User: What surface does the binder cover on this target, a DUF1572 domain-containing protein from Paenibacillaceae?

Target: MTSTLFTTYQSAVKTRLEEMKRTAEAAIGQLEDSALAWAPEPGSNSITVIVKHMSGNMISRWTEPFTTDGEKPDRNRDAEFIHEELDRAALLDRWEHGWSLFLGQIAALREEQLLTEITIKGRSVTVIEAIEKSLYHNAYHIGQIIYIAKQYRKDQWVSLS

Starting minibinder: HDDDSAEAQVERMMRVQQAAMDIAMQNPDKDPDDDDDENGAGNLVAMAVMMLMHLALQNGGKITDDGVDQVMRALAAQ

Predicted starting complex, target first:
Amino acid sequence: MTSTLFTTYQSAVKTRLEEMKRTAEAAIGQLEDSALAWAPEPGSNSITVIVKHMSGNMISRWTEPFTTDGEKPDRNRDAEFIHEELDRAALLDRWEHGWSLFLGQIAALREEQLLTEITIKGRSVTVIEAIEKSLYHNAYHIGQIIYIAKQYRKDQWVSLS
Amino acid sequence: HDDDSAEAQVERMMRVQQAAMDIAMQNPDKDPDDDDDENGAGNLVAMAVMMLMHLALQNGGKITDDGVDQVMRALAAQ
Repeated sequence: MTSTLFTTYQSAVKTRLEEMKRTAEAAIGQLEDSALAWAPEPGSNSITVIVKHMSGNMISRWTEPFTTDGEKPDRNRDAEFIHEELDRAALLDRWEHGWSLFLGQIAALREEQLLTEITIKGRSVTVIEAIEKSLYHNAYHIGQIIYIAKQYRKDQWVSLS
Repeated sequence: HDDDSAEAQVERMMRVQQAAMDIAMQNPDKDPDDDDDENGAGNLVAMAVMMLMHLALQNGGKITDDGVDQVMRALAAQ
């Protein structure tokens, strides 16, 4: 790995993640507070659930990633998918907590760490693989947030692009 | 035409990531948090980025349009 190639990668990941974060926030920003708990179908996830799940995933993966398994034994993943009475401020605090951990690890990353192996669910992965998997996980769920927001707003939806 | 600026190289990396994500999203039924399959959609993005970086190392550490084209062709074969 050359120093220039590493900083290029670090910048690309940071930029992509920040764009995703802003896009999701713009979608959520079109919604009144009651819409955040709305689910399109019985058994479907609300934006509240998706935010809890994304935050739980990011906290689990990016808390002490070099010295602990990326699937923390104290993570209650099932609880992420259960409705919880959260006002907008509390929900967004969870959102920011997960993002600050992930973006913080990207910012603190050293060149020599990028190809080292860490453990997730008992399996070895390189740091770059873990980063790209977390990036995709966020993209996957942000797509869901946007879809739910568009379905709730219908004709009142304002395009984000 | 290859621009060697840091901004152009960042944009090339982001283009590859986006293309891989677009392909992975064509099969959206499984939460990537649950996907332990080494051939799953969650791994496609990592593989594309790692291929691009490997090609860059073979080319003086530079991410080029030719490197992007090679990765894009590999993604299209998926």

Reply: It covers a mostly helical face. The binder's first two helices lie across the target's Leu5, Tyr9, Ala12, Ile128, Glu132 and Tyr136, while the acidic loop between them reaches the target's His53, Arg77 and His137. All structures and binding outcomes here are computed, with nothing measured experimentally.

User: The first trial changes the binder by M14I/D34E/V45M/A56P. What happens?

Reply: A large loss is predicted, with no reliable pose. Met14 originally lies against the target's Ala12, Thr15 and Arg16, and Ala56 against its Leu5. Proline at 56 may disrupt the second helix, though no substitution is isolated.

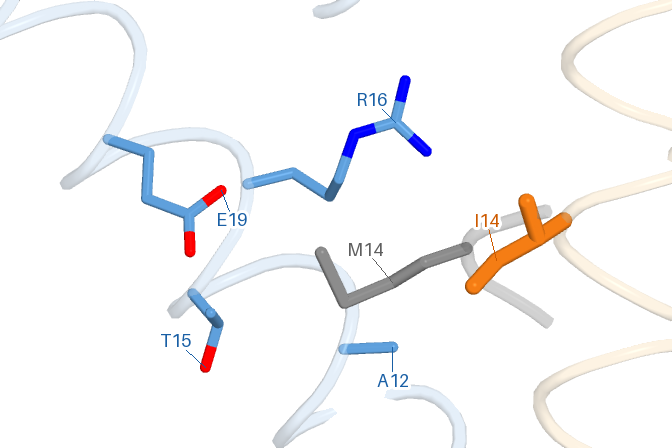
M14I beside target Ala12, Thr15 and Arg16, with the old side chain gray, the new one orange and target residues blue. The close-ups each come from a single predicted structure, whose polar contacts are dashed; the description keeps to bonds found in a majority of the models.

User: What about M14Q/V45M/L57E?

Reply: Predicted affinity is higher, and this becomes the parent sequence. Gln14, in the first helix, hydrogen-bonds to the backbone of target Ala12, a plausible benefit. Met45 keeps valine's contacts with target Glu132 and Tyr136, while Glu57 largely gives up leucine's packing on target Met1 and Leu5.

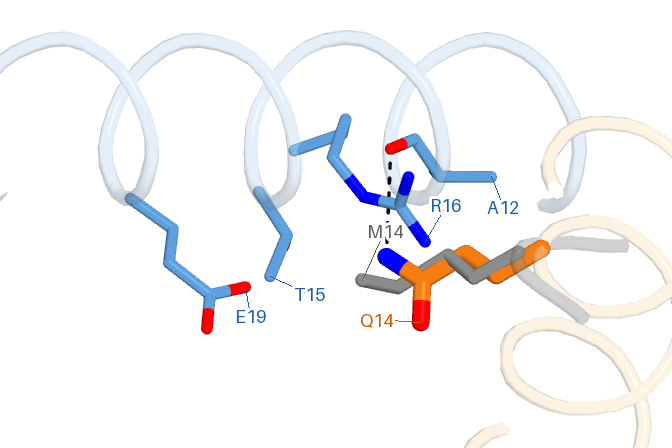
M14Q near target Ala12, Thr15 and Arg16.

User: And Q17L/A24K/D31L?

Reply: This is predicted to weaken binding greatly, leaving the pose uncertain. Leucine can reproduce neither Gln17's hydrogen bond to target Glu132 nor Asp31's salt bridge to target Arg77. Lys24 also puts a charge where alanine meets target Tyr136. Any of these could contribute.

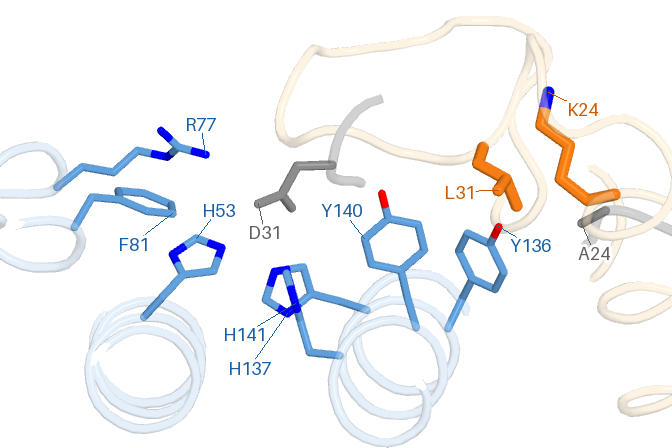
D31L and A24K, overlaid on the parent's pose, near target His53, Arg77 and Tyr136.

User: How does A41Q/M45Y/G61I fare?

Reply: The predicted effect is strongly negative, and no dependable pose emerges. Ala41 and Met45, in the second helix, both rest on target Tyr136, so bulkier replacements may crowd it. Isoleucine could also strain the loop at Gly61.

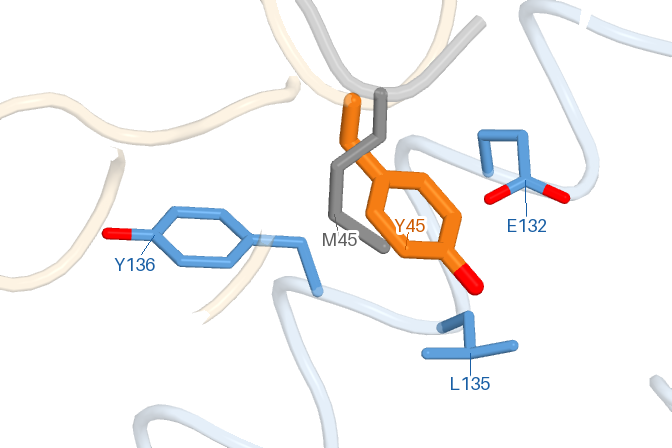
M45Y, overlaid on the parent's pose, near target Glu132, Leu135 and Tyr136.

User: What does M13Q/D36N/A56G do?

Reply: It gives a predicted loss. Gln13 retains methionine's contacts with target Tyr9 and Ala12, but its amide may suit them less. Asn36 loses the salt bridge to target Lys121, and Gly56 only grazes target Leu5, which alanine packs against.

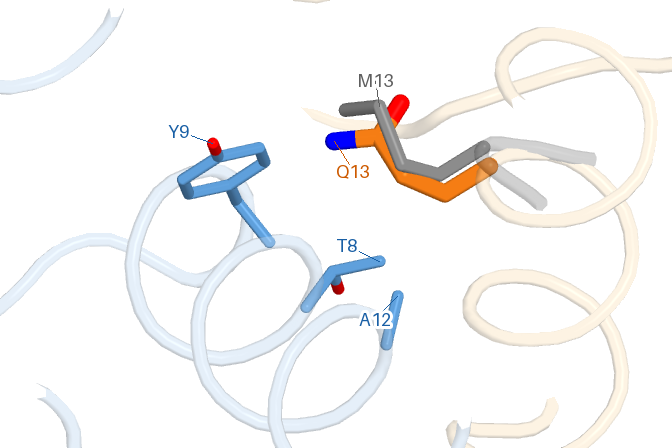
M13Q beside target Thr8, Tyr9 and Ala12.

User: And D34R/N43L/A46L?

Reply: Predicted affinity is about unchanged, so the parent stays. Arg34 trades a salt bridge with target Arg77 for one with target Asp78. Leu43 replaces a hydrogen bond to target Lys133 with packing, and Leu46 reaches target Ile128. Gains and losses may cancel.

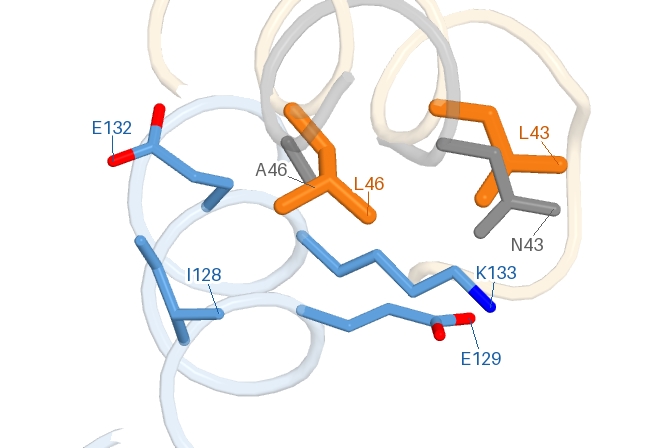
A46L and N43L near target Ile128, Glu129 and Lys133.

User: What follows from V10L/D31R/A41D?

Reply: Predicted affinity is far lower. Leu10 keeps valine's contacts, but Arg31 loses aspartate's bonds to the target's histidines and Arg77, whose positive charge may repel it. Asp41 nearly loses touch with target Tyr136, a ring probably better served by nonpolar alanine.

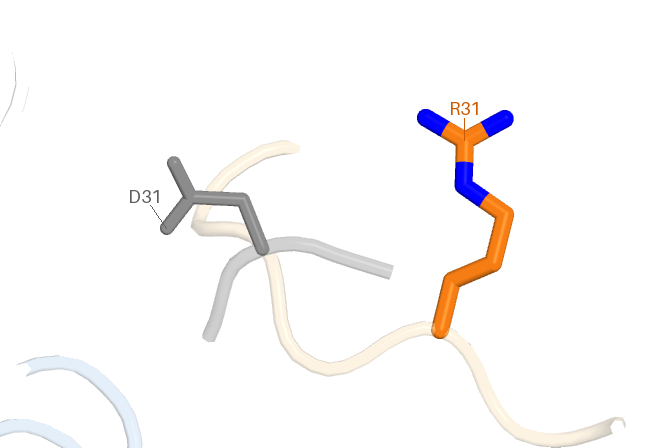
D31R, with the parent overlaid on the new pose and no target residue near enough to draw.

User: What about A24L/D31N/D33T?

Reply: There is no appreciable predicted change. Leu24 stays on target Tyr136, yet Asn31 and Thr33 lose the aspartates' salt bridges and hydrogen bonds, and Pro32 also lets go. The loop's polar network therefore seems dispensable, unless Leu24 compensates.

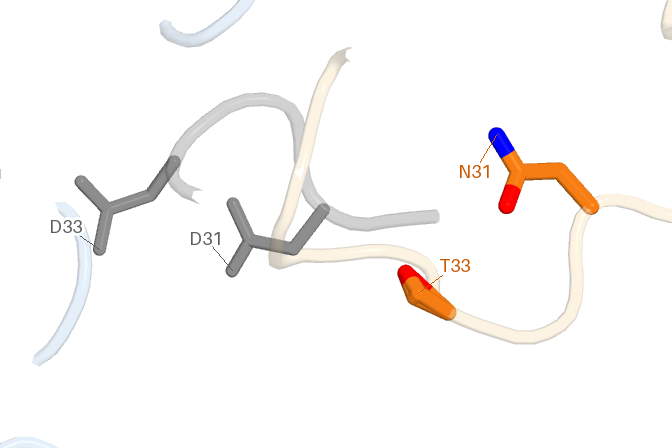
D33T and D31N, with the parent overlaid on the new pose and no target residue within drawing range.

User: And Q18T/M21W/G61L?

Reply: The result is a large predicted loss. Thr18 preserves the hydrogen bond to target Arg16, and Leu61 packs against target Leu5. Trp21 reaches the target's Arg16, Met20 and Leu135 but loses its Ala139, as does binder Met25. The bulky ring may disturb the first helix's fit.

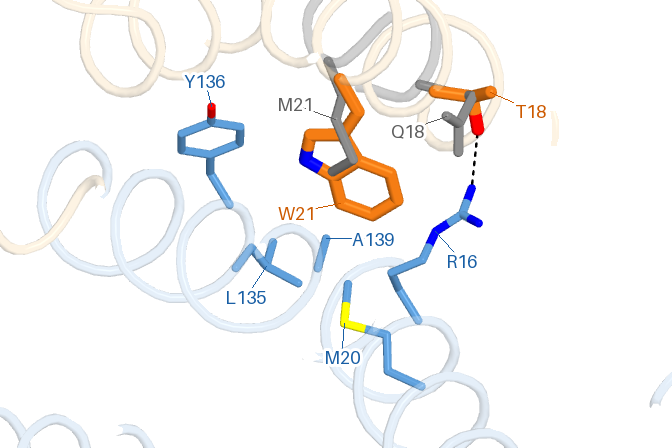
M21W and Q18T near target Arg16, Met20, Leu135 and Tyr136.

User: How about M21R/D29Q/A56K?

Reply: Binding is predicted to weaken sharply, with no trustworthy pose. Asp29, in the loop, has little contact to lose. The likelier problem is placing charges where Met21 meets target Tyr136 and Ala139, and where Ala56 meets target Leu5.

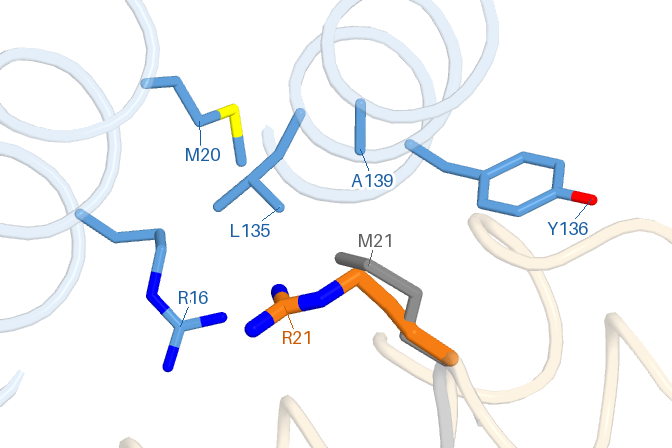
M21R, overlaid on the parent's pose, near target Arg16, Tyr136 and Ala139.

User: What happens with D34Q/M45H/M53L?

Reply: The predicted effect is negative. Gln34 touches target Arg77 without the salt bridge, while Leu53 keeps target Leu5 and adds its Met1. His45 loses target Tyr136, which both valine and methionine contact, making it a plausible cause.

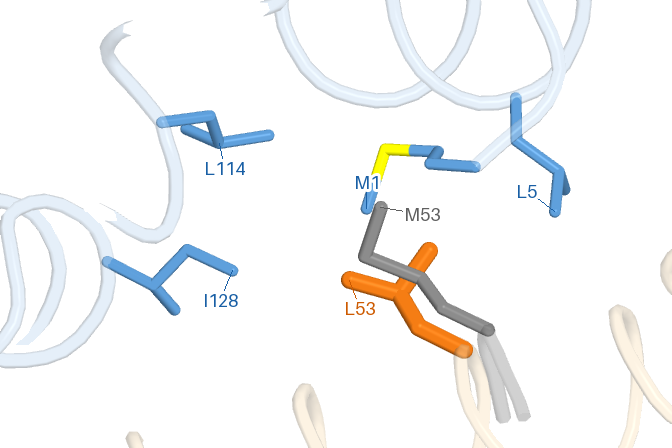
M53L near target Met1, Leu5 and Ile128.

User: And Q14S/P32K/A41L/E57P?

Reply: Predicted affinity drops steeply, and the pose shifts. Ser14 loses the hydrogen bond to target Ala12, and Lys32 abandons proline's packing on target Tyr136, His137 and Tyr140. Leu41 still touches target Tyr136, but binder Met25 no longer does. Pro57 may additionally distort the second helix.

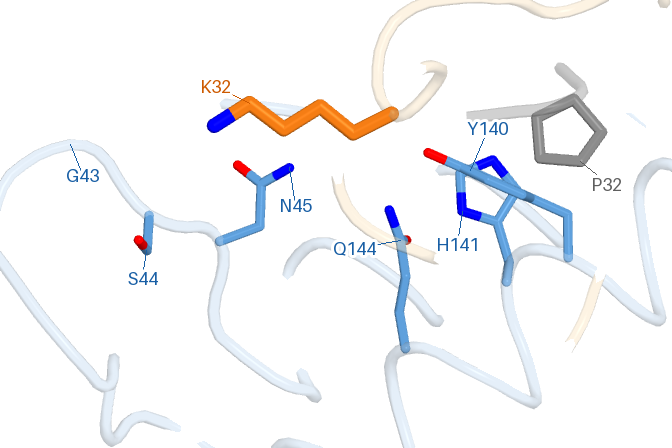
P32K, with the parent overlaid on the new pose, near target Tyr140, His141 and Gln144.

User: What does M25K/D34Y/A56M/G60D give?

Reply: It gives a large predicted loss and no credible pose. Met25 covers target Tyr136, Ala139 and Tyr140, a patch probably ill suited to lysine's charge. Tyr34 cannot form the salt bridge to target Arg77, Met56 may crowd target Leu5, and Asp60 replaces a flexible loop glycine.

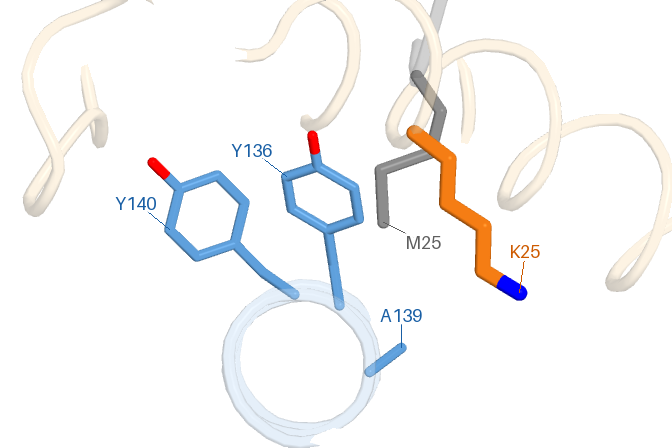
M25K, overlaid on the parent's pose, near target Tyr136, Ala139 and Tyr140.

User: How does V10L/N43R/Q70R compare?

Reply: The predicted effect is neutral. Leu10 keeps target Ser11 and Ala12, Arg43 exchanges the hydrogen bond to target Lys133 for packing on its Glu129, and position 70, in the third helix, stays off the interface. Tolerance of V10L here suggests its earlier companions, D31R and A41D, matter more.

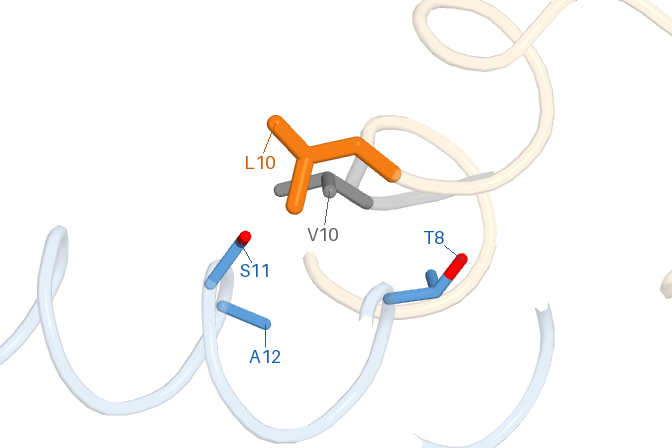
V10L beside target Thr8, Ser11 and Ala12.

User: And V10E/Q14M/D31N/M45V?

Reply: Predicted affinity holds roughly level, although the pose moves. Glu10 hydrogen-bonds to target Ser11 and Thr15, perhaps offsetting the return to Met14 and Val45. Asn31 loses aspartate's network and touches target Tyr140 instead, again suggesting that charge is optional there.

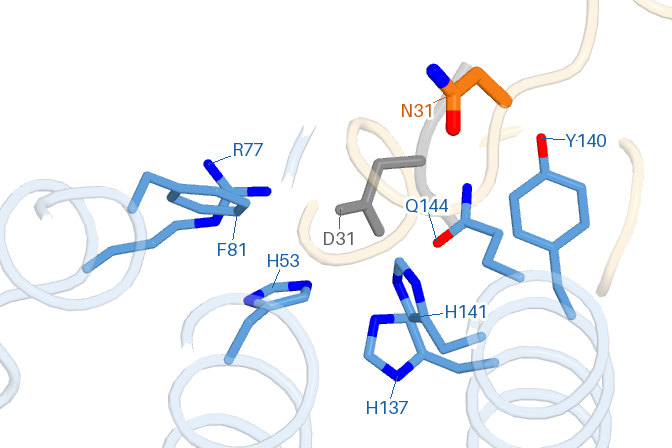
D31N near target His53, Arg77 and Tyr140.

User: What about M13L/A24M/K30A?

Reply: This is predicted to strengthen binding, and it becomes the parent sequence. Leu13 keeps nonpolar contact with target Tyr9 and Ala12. Met24 packs on target Tyr136, and both it and Ala30, replacing a barely engaged lysine, hydrogen-bond to that tyrosine through their backbones. Better enclosure of the ring may help, though the credit cannot be divided.

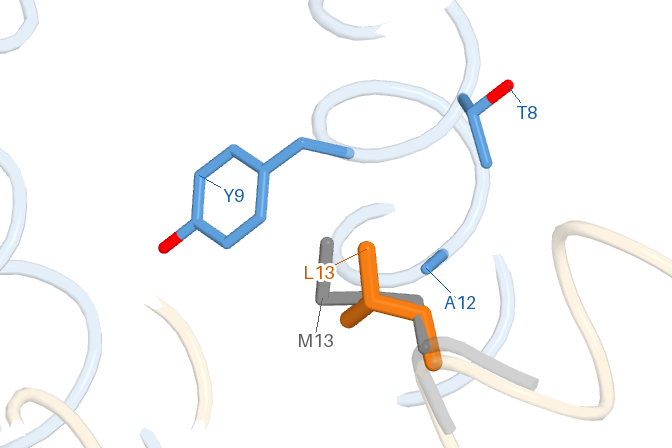
M13L beside target Thr8, Tyr9 and Ala12.

User: And D33E/D37H/N43R/M50L?

Reply: A predicted gain makes this the new parent sequence. Glu33 keeps the salt bridge to target Arg77 but drops the histidine contacts. His37 packs against and hydrogen-bonds to target Tyr136, where aspartate has no steady contact. Leu50 adds target Leu115 to Ile128, and Arg43 packs on target Glu129 instead of bonding to its backbone. The added contacts at 37 and 50 are plausible contributors.

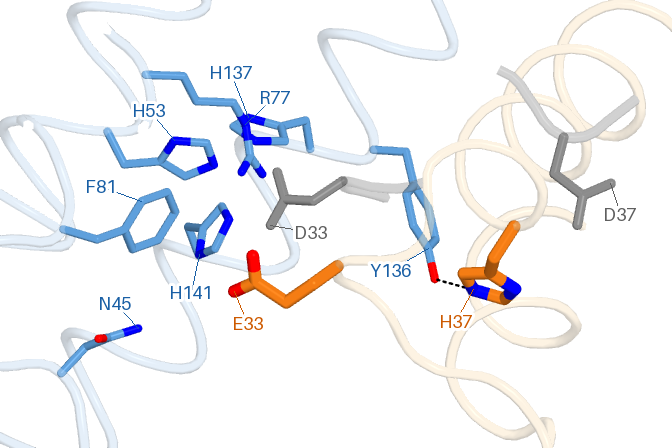
D33E and D37H near target His53, Arg77 and Tyr136.

User: What does A46Y/L50F/I63W do?

Reply: The predicted effect is heavily negative. Tyr46 adds contact with target Glu132, and Trp63, in a loop, with target Thr8. Phe50, however, loses target Ile128 and only brushes its Leu115. The three aromatics may be too bulky to let the helices settle.

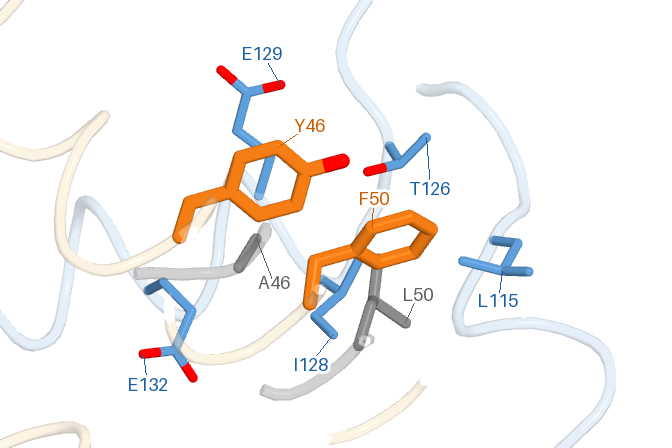
A46Y and L50F near target Leu115, Ile128 and Glu129.

User: And A6P/M21I/Q70E?

Reply: Predicted binding is essentially the same, so the parent stays. Positions 6 and 70 make no lasting contact before or after. Ile21 loses target Ala139 but keeps its Tyr136, suggesting that a medium-sized nonpolar side chain suffices.

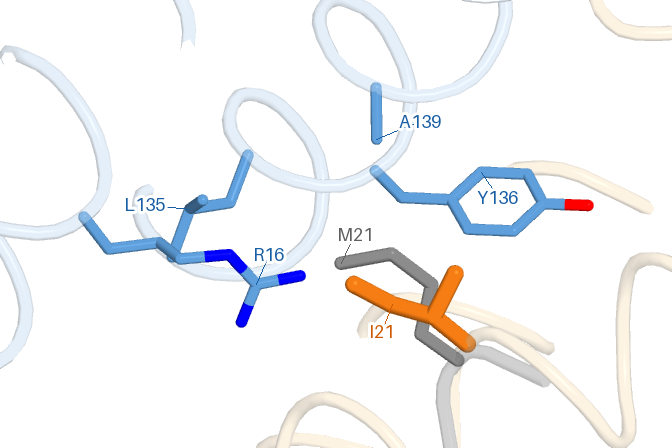
M21I near target Leu135, Tyr136 and Ala139.

User: Which design is best overall?

Reply: It is the one combining M14Q/V45M/L57E, M13L/A24M/K30A and D33E/D37H/N43R/M50L. Its predicted affinity is far higher than the starting design's, and its modelled interface is confident.

Final minibinder: HDDDSAEAQVERLQRVQQAAMDIMMQNPDADPEDDDHENGAGRLMAMAVLMLMHLAEQNGGKITDDGVDQVMRALAAQ

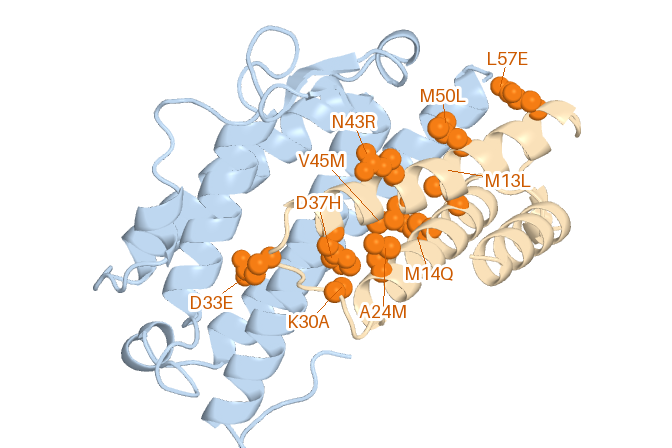
The final complex, with the target pale blue, the binder pale orange and changed side chains as orange spheres.

User: What does this target want from a binder?

Reply: The predictions favor enclosing target Tyr136 with medium-sized nonpolar side chains at binder positions 21, 24, 25 and 45, plus a small Ala41 and a hydrogen-bonding His37. They also favor aliphatic packing by Leu13 on target Tyr9 and Ala12, Leu50 on target Leu115 and Ile128, and Met53, Ala56 and Ile63 on target Leu5.

Polar side chains suit the borders: Gln14 bonds to target Ala12 and Thr15, Gln17 to target Glu132, Gln18 to target Arg16, and Glu33 to target Arg77. Positions 10 and 43 and the loop's charges appear more adaptable.

The predictions disfavor charges on the nonpolar patches, large aromatics at 21, 45, 46 or 50, prolines late in the second helix, and replacing Ala41, Ala56 or Gly61. Since every trial combines substitutions, these preferences remain inferences.